A nanobody against the HRDC domain of C. elegans WRN-1

The surface this nanobody covers on the HRDC domain of the Caenorhabditis elegans ATP-dependent helicase WRN-1 is mostly helical, with nonpolar side chains set among charged and polar ones. All structures and binding changes here come from a computational model that assesses predicted interfaces, and none is measured.

Target sequence: PEKIDQLRSRLDDIRVGIANMHEVAPFQIVSNTVLDCFANLRPTSASNLEMIDGMSAQQKSRYGKRFVDCVVQFSKETGIA

Starting nanobody (VHH): QLQLQESGPGLVKPSETLSLTCTVSGGSIKNSGYLWGWIRQPPGKGLEWIGDIYYWKIALYNPSLENRVTISVDTSKNQFSLKLSSVTAADTAVYYCARRPLRSTNPLDVDVRGQGTLVTVSS

In silico complex, binder last:
Amino acid sequence: PEKIDQLRSRLDDIRVGIANMHEVAPFQIVSNTVLDCFANLRPTSASNLEMIDGMSAQQKSRYGKRFVDCVVQFSKETGIA
Amino acid sequence: QLQLQESGPGLVKPSETLSLTCTVSGGSIKNSGYLWGWIRQPPGKGLEWIGDIYYWKIALYNPSLENRVTISVDTSKNQFSLKLSSVTAADTAVYYCARRPLRSTNPLDVDVRGQGTLVTVSS
Repeated sequence: PEKIDQLRSRLDDIRVGIANMHEVAPFQIVSNTVLDCFANLRPTSASNLEMIDGMSAQQKSRYGKRFVDCVVQFSKETGIA
Repeated sequence: QLQLQESGPGLVKPSETLSLTCTVSGGSIKNSGYLWGWIRQPPGKGLEWIGDIYYWKIALYNPSLENRVTISVDTSKNQFSLKLSSVTAADTAVYYCARRPLRSTNPLDVDVRGQGTLVTVSS
């Protein structure tokens, strides 16, 4: 639905922001598939990151929190679980 | 036309918290195409990026300052803020709030900037 597309867009914007901080291309932060999983599965804690396919332990440690925080904030804003 | 205005104390004692607010006028802070950020310029030195915030409350910070910085946004007041804790003389600078296009790859490459406010850290 429309709200899932909005969340996916925010996750993409965060990936771009992180990539710019590290002076790398966005795909080097996480793949599009990983962001699709975040939008569809909507993990709300670091322990839930275990469910995200295609994300290495290093990627989870470095970037996972920011994507999780985005999901949590979006859920508070919109009421989607 | 969109304008940004910094406000806050110009003098802060060492070890205390520097606190500034940016008021956005002539446009809305709720704009997906932009980030809202803080940069500073110590006397005689270049610009340093402090951090940016999305209007939906996720922030990105300069790693060198991350332990001491918090940026917040209040969309109902059309404002965003900076708190920098445990300040020393090295934090004396002109502080600017700024709007940065999301697509900008350089955090100092802003399209609207406030006039700046000098904050001096001194006993």

Numbering runs sequentially along each chain and follows no antibody scheme. One helical stretch of the target presents Arg10, Asp13, Ile14, Gly17, Asn20 and Met21, and another presents Arg66, Asp69, Cys70 and Gln73. In the starting design, the binder's CDR2 lies across both, while CDR3 reaches target Asp13 and Asn20. From the binder's framework, Trp49 rests on target Met21 and Glu66 forms a salt bridge with target Arg66. Each variant is made from the running best and compared with it, beginning with this design.

1. Tyr54Lys replaces a CDR2 tyrosine that lies against target Asp13 and Ile14 and hydrogen bonds to the Asp13 backbone. The change is predicted to leave the nanobody a much weaker binder. No reliable binding pose emerges, so the lysine's contacts cannot be assigned. A flexible, charged chain is probably a poor substitute for a ring that covers the nonpolar side chain of Ile14.

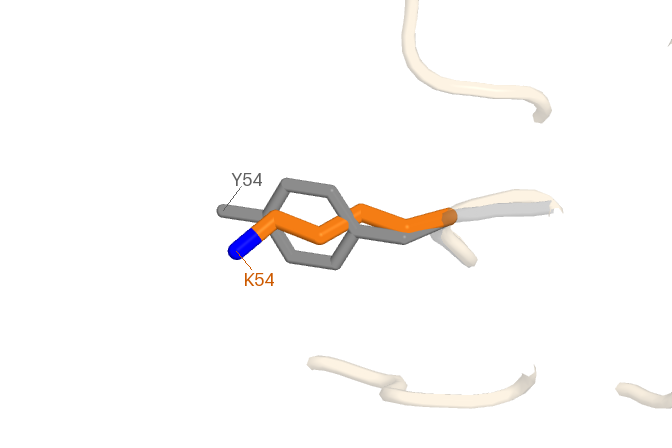
Tyr54Lys is shown with the old binder laid onto the new pose, the old side chain gray and the new one orange, and no target residue (blue in these close-ups) near enough to draw. In every panel, a dashed line is a polar contact in that particular model; some don't hold up in repeat predictions, and the text doesn't count them.

2. Leu102Tyr changes a CDR3 leucine that sits against target Asp13. This variant's predicted affinity sinks below the running best. The tyrosine keeps that contact and adds a hydrogen bond to Asp13, but binder Tyr54 and Trp56 both lose their packing against target Ile14, and target Gln73 now meets binder Ile58 in place of Lys57. The new hydrogen bond, which has to compete with water, probably does not repay the nonpolar contact lost in CDR2.

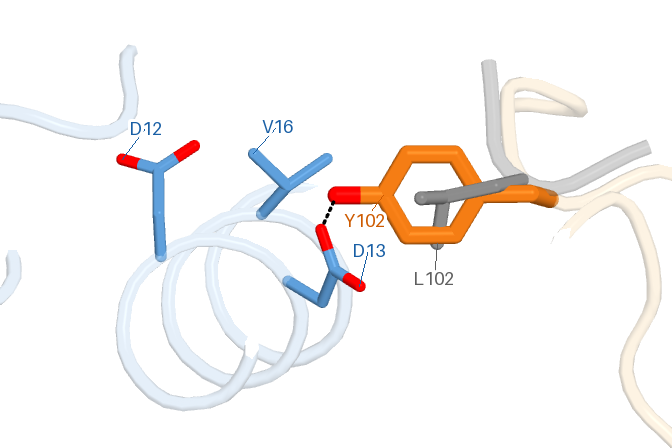
Leu102Tyr is shown with target Asp12, Asp13 and Val16.

3. Ser104Leu alters a CDR3 serine whose backbone hydrogen bonds to target Asn20. Incorporating it is expected to reduce affinity sharply, and the model cannot place the binder with confidence. Leucine has the same backbone groups, so the old contact does not explain the loss directly. A branched, nonpolar side chain may disturb the shape of the loop.

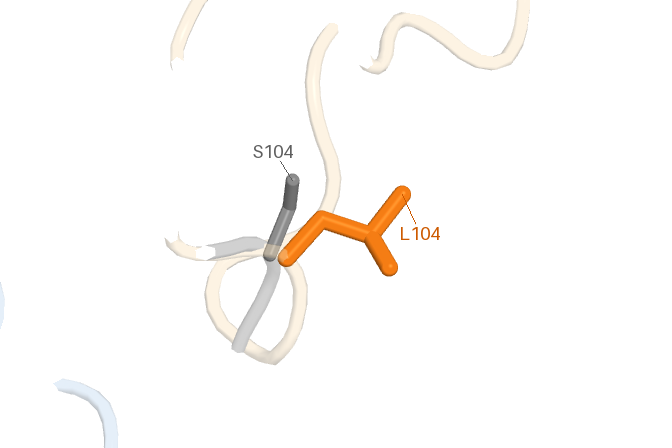
Ser104Leu is shown with the old binder laid onto the new pose and no target residue close enough to draw.

4. Lys57Tyr swaps out a CDR2 lysine that leans on target Gln73. The modelled complex binds far less tightly than the running best. It has no trustworthy pose, which leaves the cause open. A rigid ring may not fit where a flexible chain does, or the positive charge may matter.

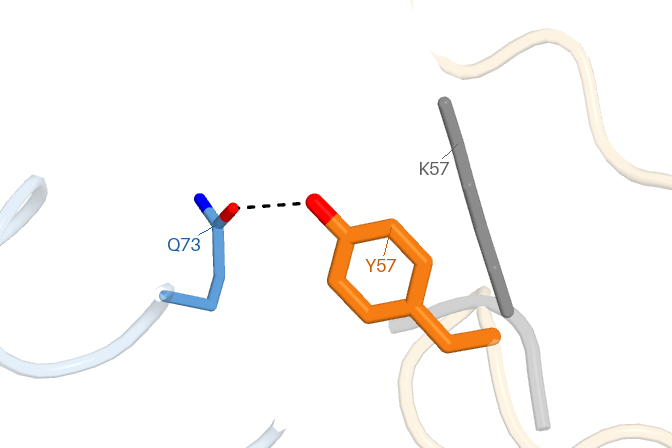
Lys57Tyr is shown with target Gln73, the old binder superposed on the new pose.

5. Trp56Tyr puts a smaller ring in place of the CDR2 tryptophan that covers target Arg10 and Ile14. The result is a much weaker predicted binder, with no dependable pose. In this sequence background, shrinking the ring while adding a hydroxyl may leave CDR2 too loosely seated, though there are no contacts to confirm that.

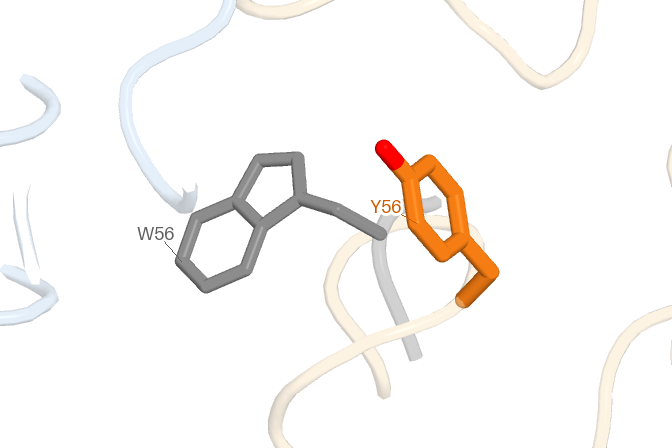
Trp56Tyr is shown with the old binder laid onto the new pose and no target residue within drawing range.

6. Thr105Arg changes a CDR3 threonine that only grazes target Asn20. The variant's computed affinity rises above the running best, and Arg105 is carried forward. The arginine makes just glancing contact with target Asn20 and Glu23, so the contacts say little about why. A loose attraction to the negative charge of Glu23 is possible, but no salt bridge appears.

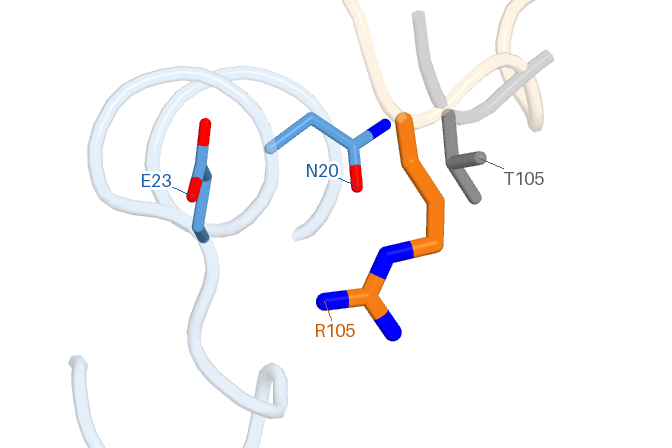
Thr105Arg is shown with target Asn20 and Glu23.

7. Tyr54Asp removes the ring that rests on target Asp13 and Ile14, along with the tyrosine's hydrogen bond to the Asp13 backbone. Incorporating it is predicted to reduce affinity. The binder adopts a different pose, in which Asp54 contacts target Arg66 and forms a salt bridge with it. A carboxylate probably sits badly beside Asp13 and Ile14, and the new ion pair belongs to a less favorable arrangement overall.

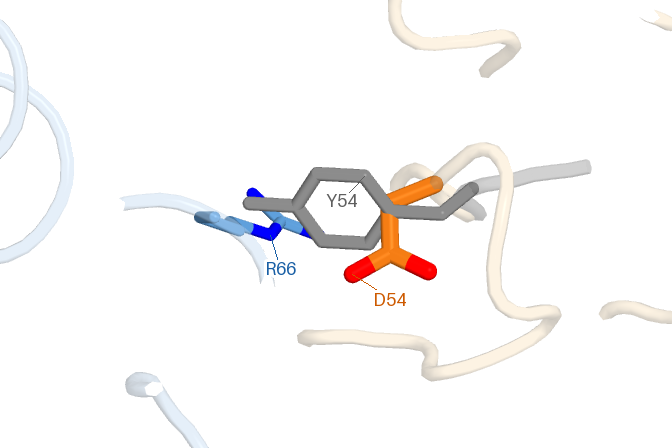
Tyr54Asp is shown with target Arg66, the old binder overlaid on the new pose.

8. Ile58Tyr enlarges a CDR2 residue nestled among target Ile14, Asp69 and Cys70. In the model, this complex binds far less tightly than the running best, and its geometry is uncertain. The isoleucine bridges both helical stretches, where there is probably too little room for a long ring with a polar tip.

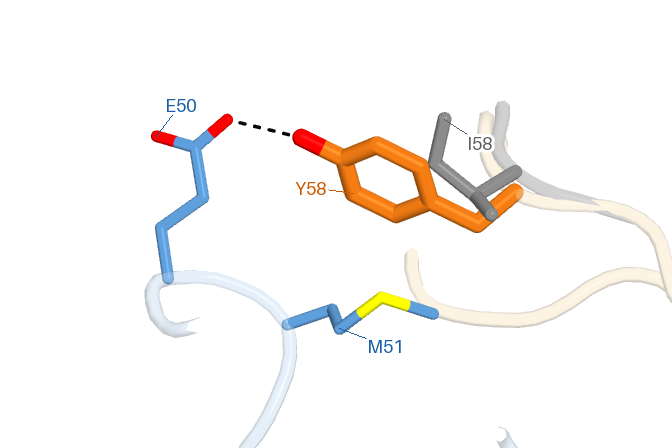
Ile58Tyr is shown with target Glu50 and Met51, the old binder laid onto the new pose.

9. Tyr55Trp changes a CDR2 tyrosine that merely brushes target Arg10. It leaves the nanobody about as good a binder in the prediction, so Tyr55 stays. The tryptophan skims target Arg10 and Glu77, and binder Arg105 settles against target Asn20. Position 55 seems to lie at the rim, where a larger ring finds little extra surface to cover.

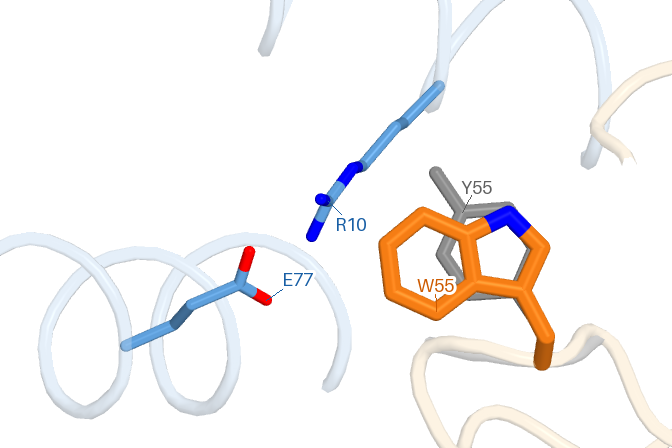
Tyr55Trp is shown with target Arg10 and Glu77.

10. Tyr54Phe takes the hydroxyl off the tyrosine that contacts target Asp13 and Ile14 and hydrogen bonds to the Asp13 backbone. Predicted affinity climbs above the running best, and Phe54 is kept alongside Arg105. The phenylalanine lies against the same residues without the hydrogen bond. This suggests that the ring is the useful part, and that the hydroxyl costs more to strip of water than its bond returns.

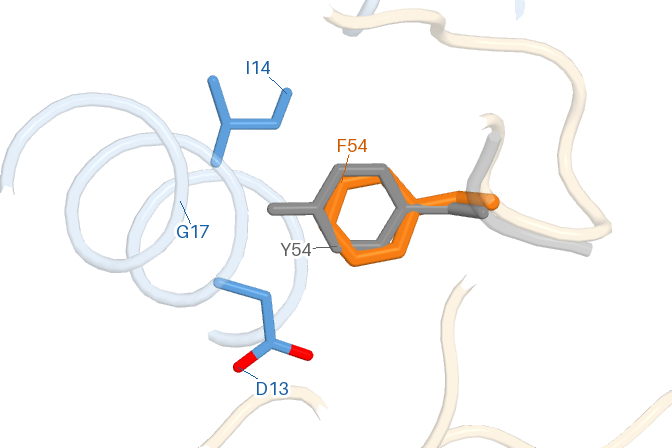
Tyr54Phe is shown with target Asp13, Ile14 and Gly17.

11. Phe54Asn trades the ring lying on target Asp13 and Ile14 for a small amide. Incorporating it is expected to cut affinity severely. The model finds no convincing pose. As with lysine and aspartate here, the likely problem is that a polar side chain cannot supply a broad nonpolar face for Ile14.

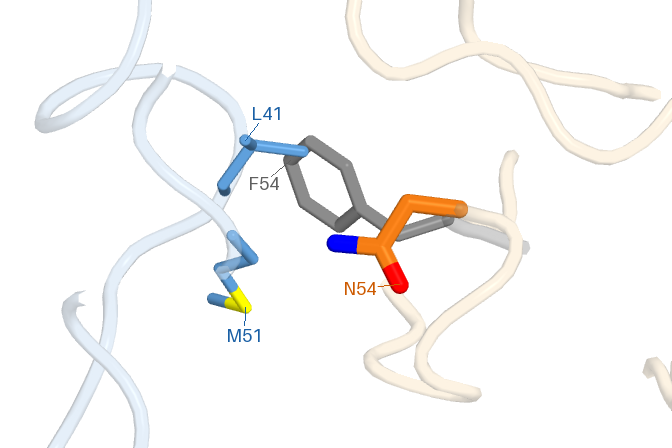
Phe54Asn is shown with target Leu41 and Met51, the old binder superposed on the new pose.

12. Trp56Phe replaces the tryptophan, which in the running best touches target Arg10, Asp13 and Ile14. The complex is computed to bind more tightly, so Phe56 joins Phe54 and Arg105. The new ring keeps Arg10 and Ile14, gives up Asp13 and reaches target Cys70, while binder Leu60 gains contact with target Arg66. A compact ring probably fits more snugly against the nonpolar patch of Ile14 and Cys70.

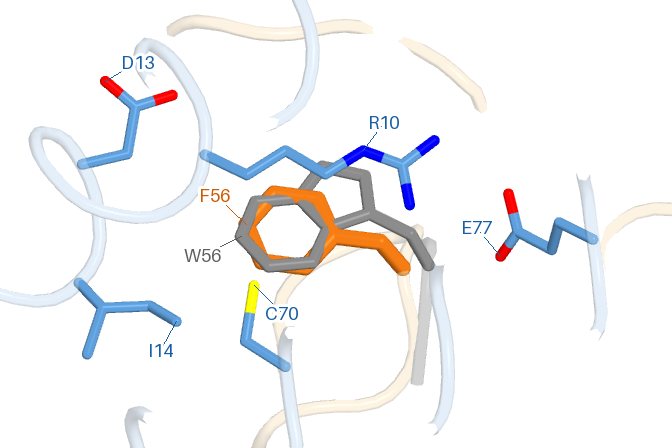
Trp56Phe is shown with target Arg10, Asp13, Ile14, Cys70 and Glu77.

13. Ile58Val trims a carbon from the side chain that meets target Ile14, Asp69 and Cys70. The nanobody is predicted to remain about as good a binder, and Ile58 is retained. Valine touches the same residues, although binder Arg105 loses a hydrogen bond that it makes to target Asn20 in the running best. The site appears to accept a slightly smaller branched side chain far more readily than a tyrosine.

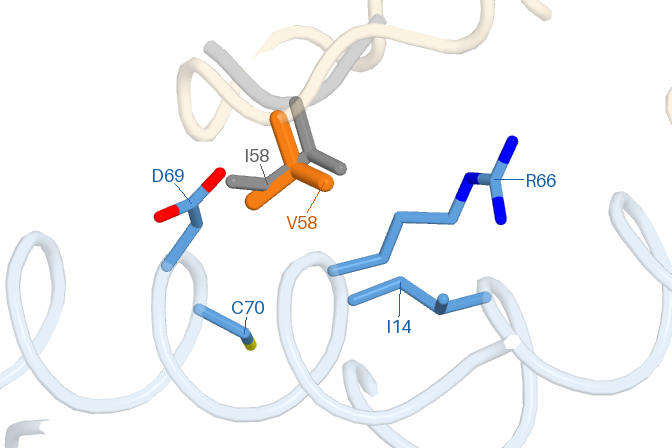
Ile58Val is shown with target Ile14, Arg66, Asp69 and Cys70.

14. Ser104Glu puts a charge on the residue whose backbone bonds to target Asn20. The variant's modelled affinity stays roughly level with the running best, which keeps Ser104. The glutamate makes only faint contact with Asn20 and the backbone bond is gone, but binder Arg105 now lies against target Glu23. That bond therefore looks dispensable here. Glutamate may suit an exposed position better than leucine, though the two are tried in different backgrounds.

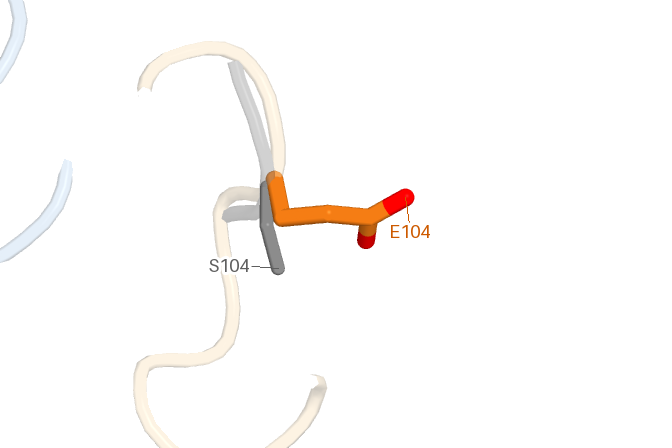
Ser104Glu is shown with no target residue near enough to draw.

15. Arg105Thr restores the starting residue, removing an arginine that now touches and hydrogen bonds to target Asn20. Incorporating it is not expected to alter affinity appreciably, and Arg105 stays. Threonine still contacts Asn20, without the hydrogen bond, while target Arg66 gains a backbone hydrogen bond with binder Ala59 and a salt bridge with binder Glu66. These gains may offset the loss, and arginine's earlier advantage seems to depend on the rest of the interface.

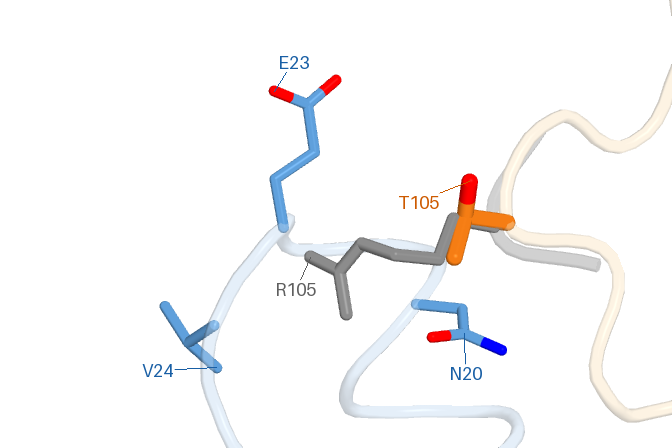
Arg105Thr is shown with target Asn20, Glu23 and Val24.

16. Phe54Asp exchanges the ring on target Asp13 and Ile14 for a carboxylate, this time with binder Phe56 present. The predicted complex binds far less tightly than the running best. Unlike in variant 7, no credible alternative pose turns up. Loss of cover for Ile14 and repulsion from Asp13 are plausible causes in both cases.

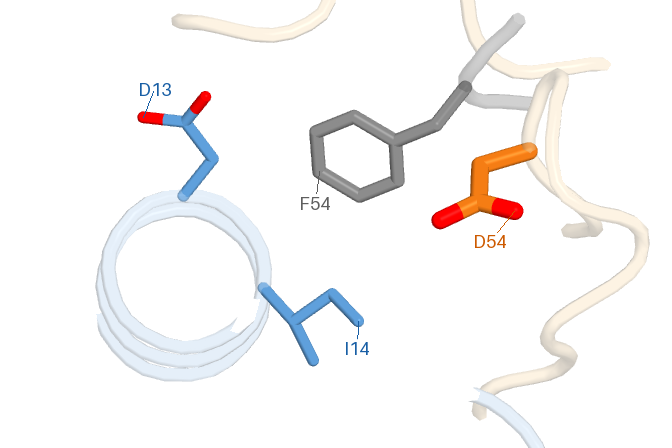
Phe54Asp is shown with target Asp13 and Ile14.

17. Phe56Tyr adds a hydroxyl to the ring that sits against target Arg10, Ile14 and Cys70. It leaves the nanobody an about equally good predicted binder, so Phe56 remains. The tyrosine holds Arg10 and Ile14 but not Cys70. Binder Glu66 gains a salt bridge with target Arg66, and binder Arg105 loses its hydrogen bond to target Asn20. The same Tyr56 fares very badly in variant 5, which lacks Phe54 and Arg105, so one or both of those probably make it acceptable.

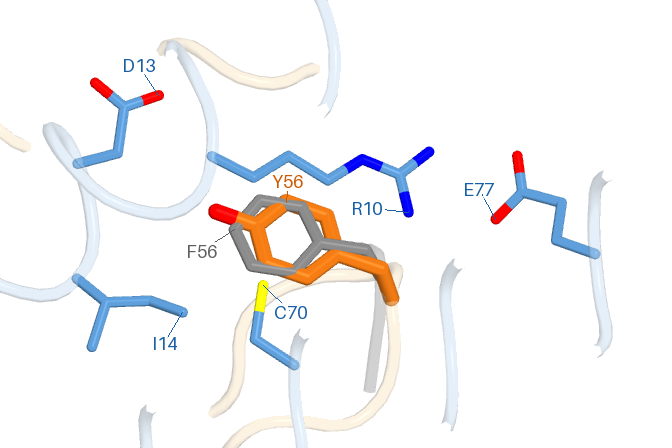
Phe56Tyr is shown with target Arg10, Asp13, Ile14, Cys70 and Glu77.

The best design overall is variant 12, Tyr54Phe+Trp56Phe+Thr105Arg. It is predicted to bind far better than the starting nanobody, and its interface is modelled with confidence.

Final sequence: QLQLQESGPGLVKPSETLSLTCTVSGGSIKNSGYLWGWIRQPPGKGLEWIGDIFYFKIALYNPSLENRVTISVDTSKNQFSLKLSSVTAADTAVYYCARRPLRSRNPLDVDVRGQGTLVTVSS

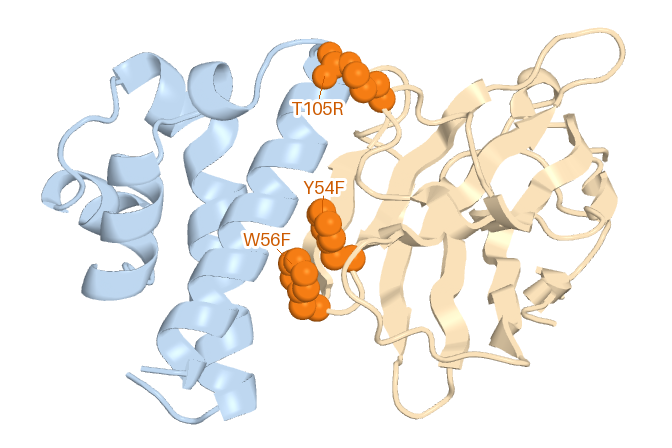
The whole final complex is shown with the target pale blue, the binder pale orange, and the side chains from Tyr54Phe+Trp56Phe+Thr105Arg as orange spheres.

For this target, the predictions favor compact nonpolar side chains in CDR2, gathered around target Ile14 and Cys70. Binder position 54 does best with phenylalanine, ahead of tyrosine, while lysine, asparagine and aspartate all lose ground. Position 56 favors phenylalanine over tryptophan, with tyrosine comparable in the improved background. Position 58 suits isoleucine or valine, and tyrosine is strongly disfavored both there and in place of Lys57. Binder Trp49 and Leu60 cover target Met21, but no variant tests them.

The edges are more forgiving in places. Binder position 55 takes tyrosine or tryptophan, and position 105 takes arginine or threonine once both phenylalanines are present. Position 104 is best kept polar, as serine or glutamate, and position 102 favors leucine over tyrosine. Above all, the predictions argue against giving up packing on target Ile14 for a new hydrogen bond or salt bridge.